The target is TsaB, the dimerization subunit (type 1) of the tRNA (adenosine(37)-N6)-threonylcarbamoyltransferase complex from Candidatus Kuenenbacteria.

Target sequence: MILFINTASSENITLALLDGKGEILVKKKIAAKYKQSEKLLVGIDRLMGGRKNLKKLIGIIAVKGPGSFTALRIGITTANTMAFGLRIPVVGVTDGLLEKLIKEGVSNLKKAKVGNYVMPEYGAEPNITTKKQ

Starting nanobody, numbered sequentially along the chain: QVQLQESGGGLVQPGGSLRLSCAASGSFISAYTMGWYRQAPGKQREQVATINFLGLTNYADSVKGRFTISRDNAKNTVYLQMNSLKPEDTAVYYCNAARDTDDLGLDESWGQGTQVTVSS

Predicted starting complex, target first:
């Protein structure tokens, strides 16, 4: 299974589990205006049916930007730490439509090496339309 | 709300087996994490086994390798196969159905429980 993590929004966390082909098995959106780190970990634990099942992961896809710097760092750090502990690849994708992000992430995982880390994408400032979403 | 009814409890000798069933009504269990919990007299309720909506399982260390949780979404039913039963397994066993709220709260339903007694 592949874990998808999107914490680009300061208001929501999006998690998904994918099969090896990138098909969505389950998707969850979590309200997370605060306590994002705690909610991310609880959300992953519940999605996986317990921490013992993390070993079933073969890769992690993390959104690296654009978005809230604090929120992105939470998702990226969690993804990198899990990938390190599980000895699996992790890749970054840029925020956009979920289906596109998944296709990009799955493609990148095929080329990824264990031990590489996702870095935040510090690009242009968020536009005012982002706040209305 | 989902309504839950356990069955299959009873008296069994050490080393014996029982199969618990949990029949659900009022809602489909397909979106729920289903679980079995137990409470012995004078103790707090503890998790025995869970099976989430993807079929991923988690077991208490004390029952791992002896108990098996399974679900049949078509029959709206969850099972606990209990093998190699020990006197320590004596408890009231409760079925649980849980799903996350938007803020990671739990929307839970509990059965009334079924007694399992392991004694010579």
């Amino acid at each position: 299974m592949i874990l998808f993590i999107n914490t680009a929004s300061s208001e929501n966390i999006t998690l998904a589990l994918l099969d090896g082909k990138g098909e969505i098995l389950v998707k969850k959106k979590i309200a997370a205006k605060y306590k994002q780190s705690e909610k991310l970990l609880v959300g992953i634990d519940r999605l996986m049916g317990g921490r013992k099942n993390l070993k079933k992961l073969i890769g992690i896809i993390a959104v690296k930007g654009p978005g809230s710097f604090t929120a992105l760092r939470i998702g990226i750090t969690t993804a990198n730490t899990m990938a390190f502990g599980l000895r699996i690849p992790v890749v970054g994708v840029t925020d956009g439509l979920l289906e596109k992000l998944i296709k990009e992430g799955v493609s990148n995982l095929k080329k990824a090496k264990v031990g590489n880390y996702v870095m935040p994408e510090y690009g242009a400032e968020p536009n005012i339309t982002t706040k209305k979403q | 709300q989902v309504q839950l009814q356990e069955s299959g409890g009873g008296l069994v000798q050490p080393g014996g087996s029982l199969r618990l069933s949990c029949a659900a009504s009022g809602s489909f269990i397909s979106a729920y994490t289903m679980g079995w919990y137990r409470q012995a007299p004078g103790k707090q309720r503890e998790q025995v086994a869970t099976i989430n909506f993807l079929g991923l399982t988690n077991y208490a260390d004390s029952v791992k390798g002896r108990f098996t949780i399974s679900r049949d979404n078509a029959k709206n039913t969850v099972y606990l196969q209990m093998n190699s039963l020990k006197p320590e397994d004596t408890a009231v066993y409760y079925c649980n159905a849980a799903r996350d709220t938007d803020d990671l709260g739990l929307d839970e339903s509990w059965g009334q429980g079924t007694q399992v007694t392991v004694s010579s």

Every structure and binding outcome here is a computed prediction, with nothing measured at the bench.

Round 1 swaps the binder's Leu56 to Gly, removing a CDR2 side chain that rests against the target's Met1, Met48, Asn53 and Lys56. With this swap in the starting design, predicted binding is greatly weakened. No reliable pose emerges, probably because glycine both empties a partly hydrophobic niche and loosens the loop.

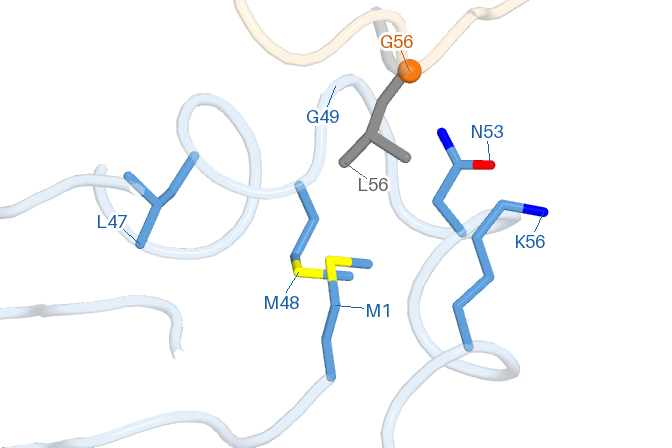
Leu56 to Gly, overlaid on the earlier pose near target Met1, Met48, Asn53 and Lys56, with the old side chain gray, the new orange and target residues blue. In every panel, a dashed line is a polar contact in that particular model; some don't hold up in repeat predictions, and the text doesn't count them.

Round 2 pairs Leu54 to Ala with Gly105 to Phe. The leucine lies against the target's Leu25 and Val26, while the CDR3 glycine grazes its Arg46. Next to the incumbent, still the starting design, this variant is predicted to bind far worse. Its placement is uncertain, and either lost hydrophobic contact or crowding by the new ring could be responsible.

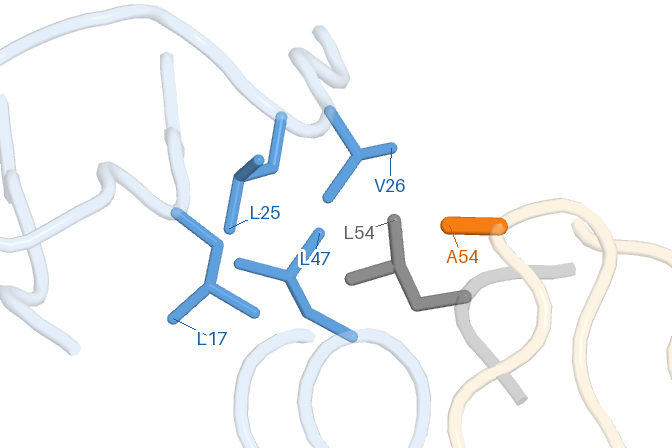
Leu54 to Ala beside target Leu17, Leu25, Val26 and Leu47.

Round 3 tries Asn52 to Leu and Thr57 to Asn. Asn52 hydrogen-bonds to the backbone of target Leu47 and leans on target Gly49; the backbone of Thr57 bonds to target Asn53. The binding outlook is strongly negative, with no dependable pose. Leucine may be too bulky or greasy against the target's backbone, but the two swaps cannot be separated.

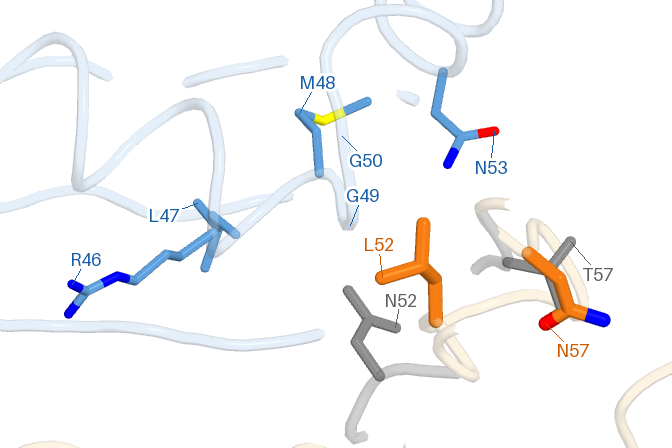
Asn52 to Leu and Thr57 to Asn, overlaid on the earlier pose near target Leu47, Gly49 and Asn53.

Round 4 brings Gly55 to Ser and Asp102 to Tyr. The glycine has no steady contact, and the aspartate makes a backbone-to-backbone hydrogen bond with target Ala31. When both enter the incumbent, predicted binding improves, so both are carried forward. Tyr102 keeps that bond and settles against target Lys29, Ile30 and Ala31, while the binder's Phe53 gains contact with target Lys28. The broad aromatic face is a plausible cause, though Ser55, still without a steady partner, could help shape its loop.

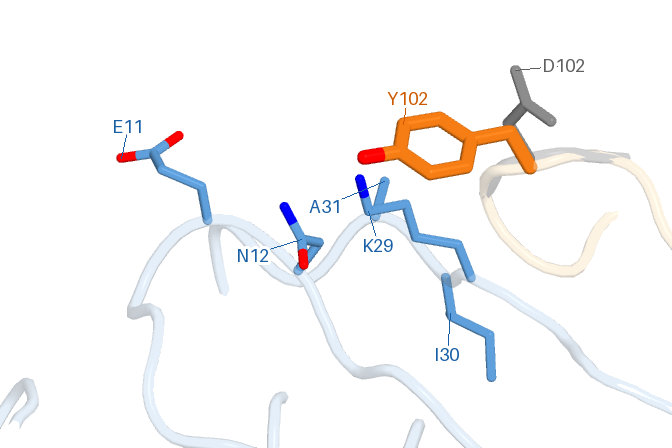
Asp102 to Tyr beside target Lys29, Ile30 and Ala31.

Round 5 swaps Asp103 to Asn, at a position that only brushes the target's Ala31 and Lys39. The variant is expected to bind worse than the incumbent. Those light contacts persist, and the backbone of binder Tyr59 even gains a hydrogen bond to target Lys52. Contacts do not explain the loss, but removing a negative charge near a lysine might.

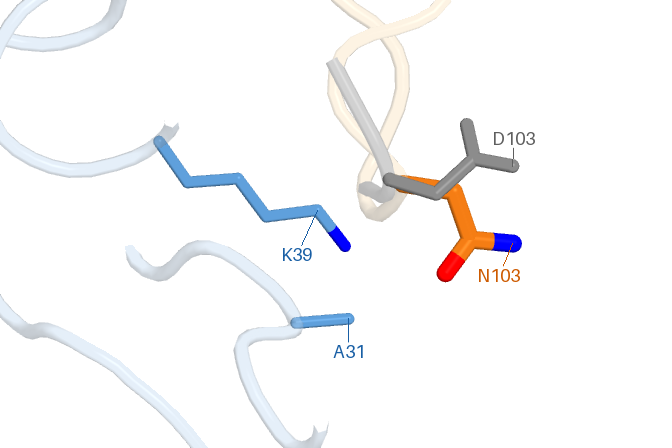
Asp103 to Asn beside target Ala31 and Lys39.

Round 6 combines Leu56 to Ile with Asn58 to Trp. Leu56 fills the niche by target Met1 and Met48, and Asn58 skims target Gly49, Gly50 and Lys52. The forecast for binding is much poorer, and no pose is trustworthy. Isoleucine branches closer to the backbone and tryptophan needs much more room, so either could spoil the fit.

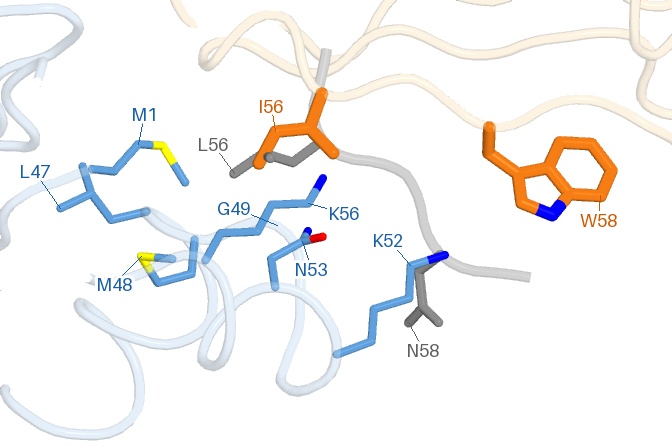
Leu56 to Ile and Asn58 to Trp beside target Met1, Met48, Gly49, Lys52 and Lys56.

Round 7 tests Asp100 to Tyr and Gly105 to Glu. Asp100 forms salt bridges with the target's Lys28 and Arg46, and Gly105 sits at the edge of that arginine. With these swaps, modelled binding is severely weakened and the pose becomes uncertain. Losing the salt bridges is a likely cost, though position 105 may also have no room for a side chain.

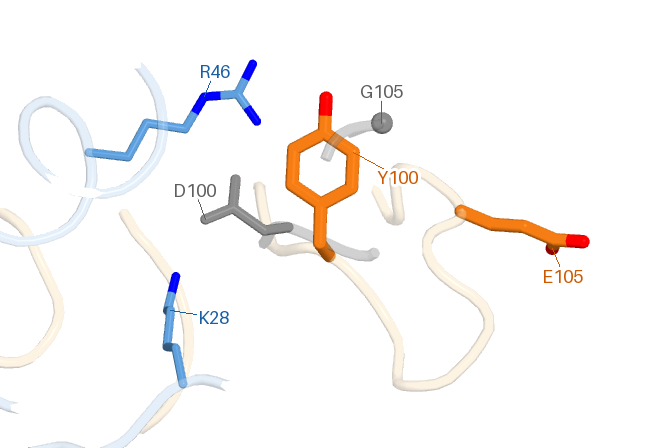
Asp100 to Tyr and Gly105 to Glu, overlaid on the earlier pose near target Lys28 and Arg46.

Round 8 swaps Tyr102 to Ser, replacing the ring that covers target Lys29, Ile30 and Ala31. Beside the incumbent, the variant is predicted to bind far worse, with no convincing pose. Lost packing probably matters, but cannot be the whole story, since the starting aspartate held a pose without a ring.

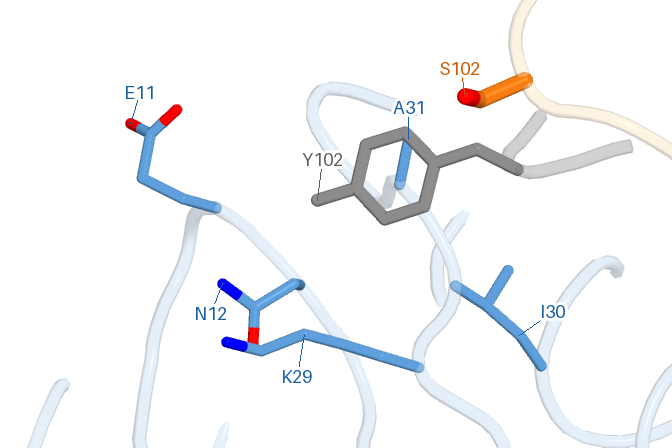
Tyr102 to Ser, overlaid on the earlier pose near target Lys29, Ile30 and Ala31.

Round 9 tries Leu54 to Phe. In the incumbent, this leucine touches the target's Leu17, Leu25 and Val26. The binding outlook is sharply negative, and the nanobody finds no settled position. Both residues are hydrophobic, so the trouble is presumably the size and rigidity of the ring.

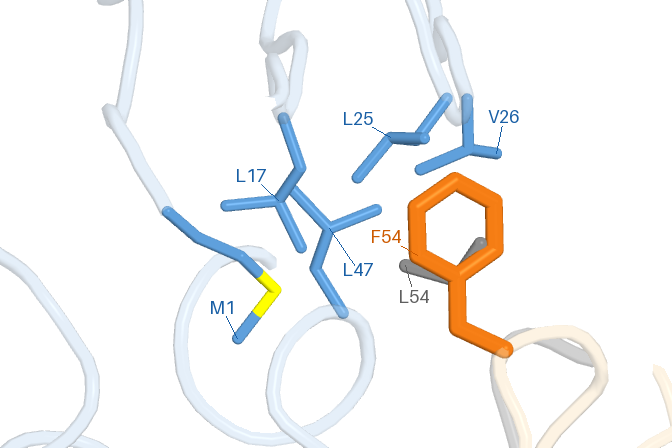
Leu54 to Phe, overlaid on the earlier pose near target Leu17, Leu25 and Val26.

Round 10 swaps Phe53 to Val, where the ring presses on target Val26, Lys28 and Leu47. Once this enters the incumbent, predicted binding improves, and the swap is kept. Yet Val53 only grazes target Val26, and binder Asp100 loses its packing against target Arg46 while keeping its salt bridges. The contacts do not account for the gain; perhaps a smaller residue lets the loop sit more comfortably.

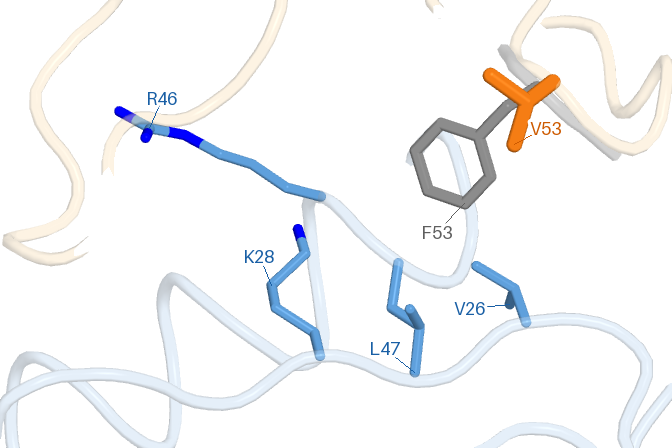
Phe53 to Val beside target Val26, Lys28, Arg46 and Leu47.

Round 11 tries Leu54 to Val, again on the patch formed by target Leu17, Leu25 and Val26. The variant is predicted to bind about as well as the incumbent, which stays. Valine loses Leu17 but holds the other two, while binder Val53 closes on target Val26 and binder Leu56 on target Asn53. These adjustments may offset the shorter reach.

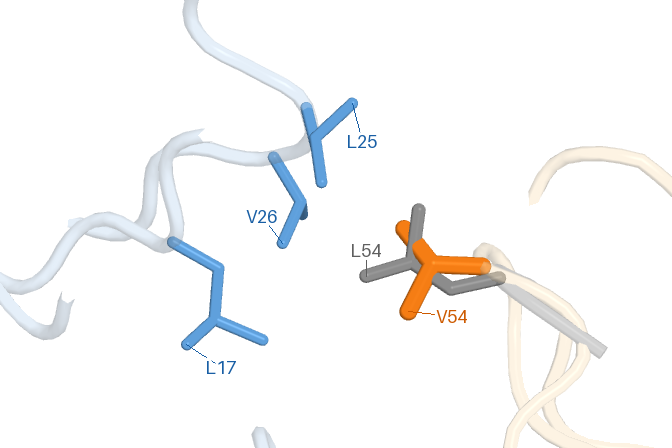
Leu54 to Val beside target Leu17, Leu25 and Val26.

Round 12 joins Leu54 to Val, on that same patch, with Leu104 to Thr. Leu104 nestles against target Ile30, Lys39 and Val42, and its backbone hydrogen-bonds to target Arg46. The outlook for binding is negative. Thr104 makes no steady contact, although CDR2 adjusts as before and binder Tyr102 picks up target Asn12. Since Val54 alone is neutral, the short, polar threonine is the likely cause.

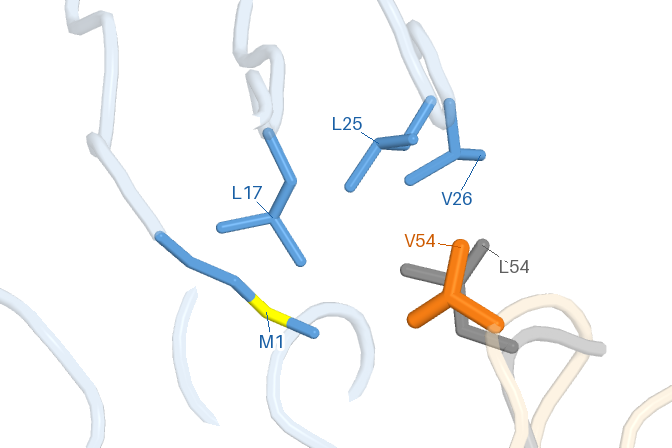
Leu54 to Val beside target Met1, Leu17, Leu25 and Val26.

Round 13 pairs Asn52 to Leu with Leu106 to Thr. Asn52 still bonds to the backbone of target Leu47, and Leu106 lies along target Arg46. Introducing them greatly weakens predicted binding and leaves the pose unresolved. Leu52 again looks suspect, but it is not tested alone, and shortening residue 106 could also uncover the arginine.

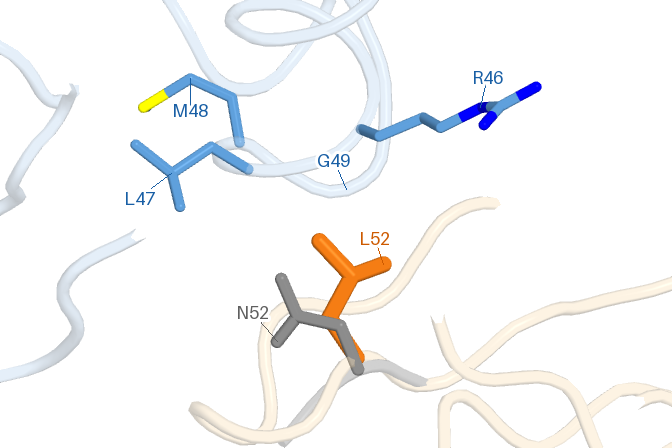
Asn52 to Leu, overlaid on the earlier pose near target Arg46, Leu47, Met48 and Gly49.

Round 14 makes Asp100 to Leu and Leu104 to His, altering both the salt bridges to target Lys28 and Arg46 and the packing on target Ile30, Lys39 and Val42. Against the incumbent, this variant is expected to bind far worse, and it has no credible pose. Either swap could be a mismatch: leucine cannot balance positive charges, and histidine brings a polar ring to a largely hydrophobic contact.

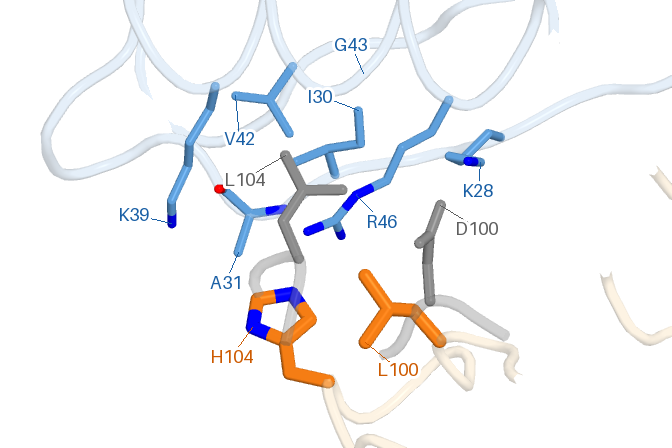
Asp100 to Leu and Leu104 to His, overlaid on the earlier pose near target Lys28, Ile30, Lys39, Val42 and Arg46.

Round 15 swaps Tyr102 to Met, where the tyrosine spans target Lys29, Ile30 and Ala31. The binding forecast is strongly negative. Methionine keeps the backbone bond and the contacts with Lys29 and Ala31, but loses Ile30. A flexible chain may stand in poorly for a flat ring, though this modest change in contacts hardly explains so large a drop.

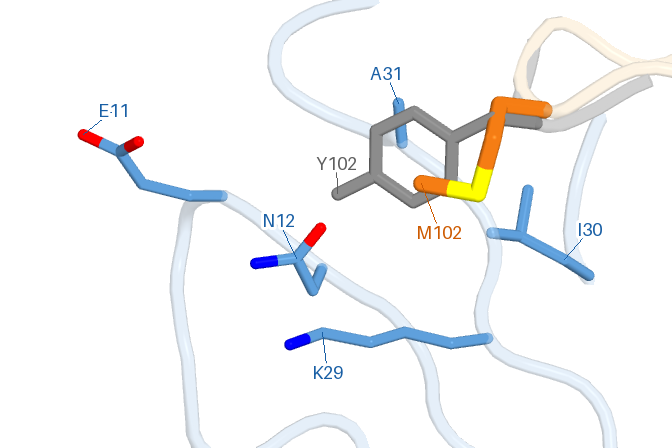
Tyr102 to Met beside target Lys29, Ile30 and Ala31.

Round 16 combines Asn52 to Thr with Leu54 to Val. The asparagine contacts target Leu47 and Gly49, and the leucine target Leu17, Leu25 and Val26. With both in the incumbent, predicted binding improves, and both are kept. Thr52 gives up the hydrogen bond and only skims target Arg46 through Gly49. Val54 trades target Leu17 for Met1, while binder Val53 and Leu56 tighten as in round 11. Because Val54 alone is neutral, Thr52 appears to tip the balance, at least in its company, perhaps by letting CDR2 seat more closely.

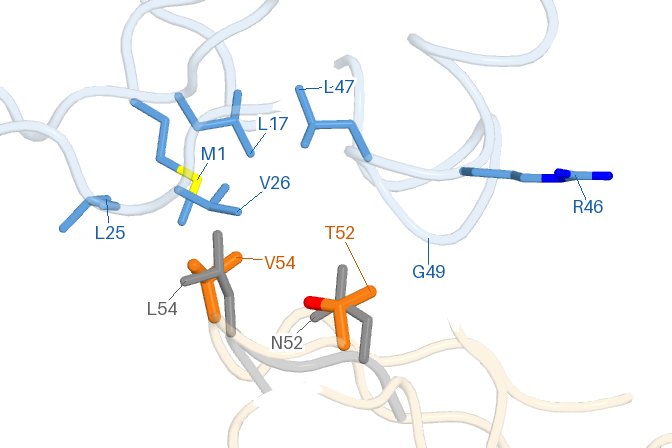
Asn52 to Thr and Leu54 to Val beside target Met1, Leu25, Val26, Leu47 and Gly49.

This design is the best overall, carrying Thr52, Val53, Val54, Ser55 and Tyr102. It is predicted to bind far better than the starting nanobody, with a confidently modelled interface.

Final sequence: QVQLQESGGGLVQPGGSLRLSCAASGSFISAYTMGWYRQAPGKQREQVATITVVSLTNYADSVKGRFTISRDNAKNTVYLQMNSLKPEDTAVYYCNAARDTYDLGLDESWGQGTQVTVSS

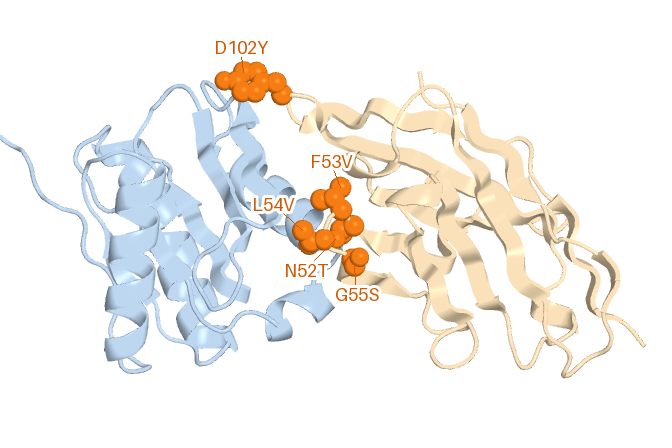
The final complex, with the target pale blue, the binder pale orange and side chains that differ from the start as orange spheres.

For this target, the predictions favor compact side chains in the binder's CDR2: threonine at 52, valine at 53, and valine or leucine at 54 against target Leu25 and Val26. They favor keeping Leu56 by target Met1 and Met48, with Thr57 and Asn58 hydrogen-bonding to target Asn53 and Gly49. In CDR3, they favor Asp100 between target Lys28 and Arg46, tyrosine at 102 over target Lys29 to Ala31, a negative charge at 103, and leucines at 104 and 106 against target Ile30, Val42 and Arg46.

The clearest things to avoid in the binder are glycine at 56, phenylalanine at 54, serine or methionine at 102, asparagine at 103 and threonine at 104. Leucine at 52, tryptophan at 58, an uncharged residue at 100 and a large side chain at 105 are also disfavored, though that evidence comes only from paired swaps.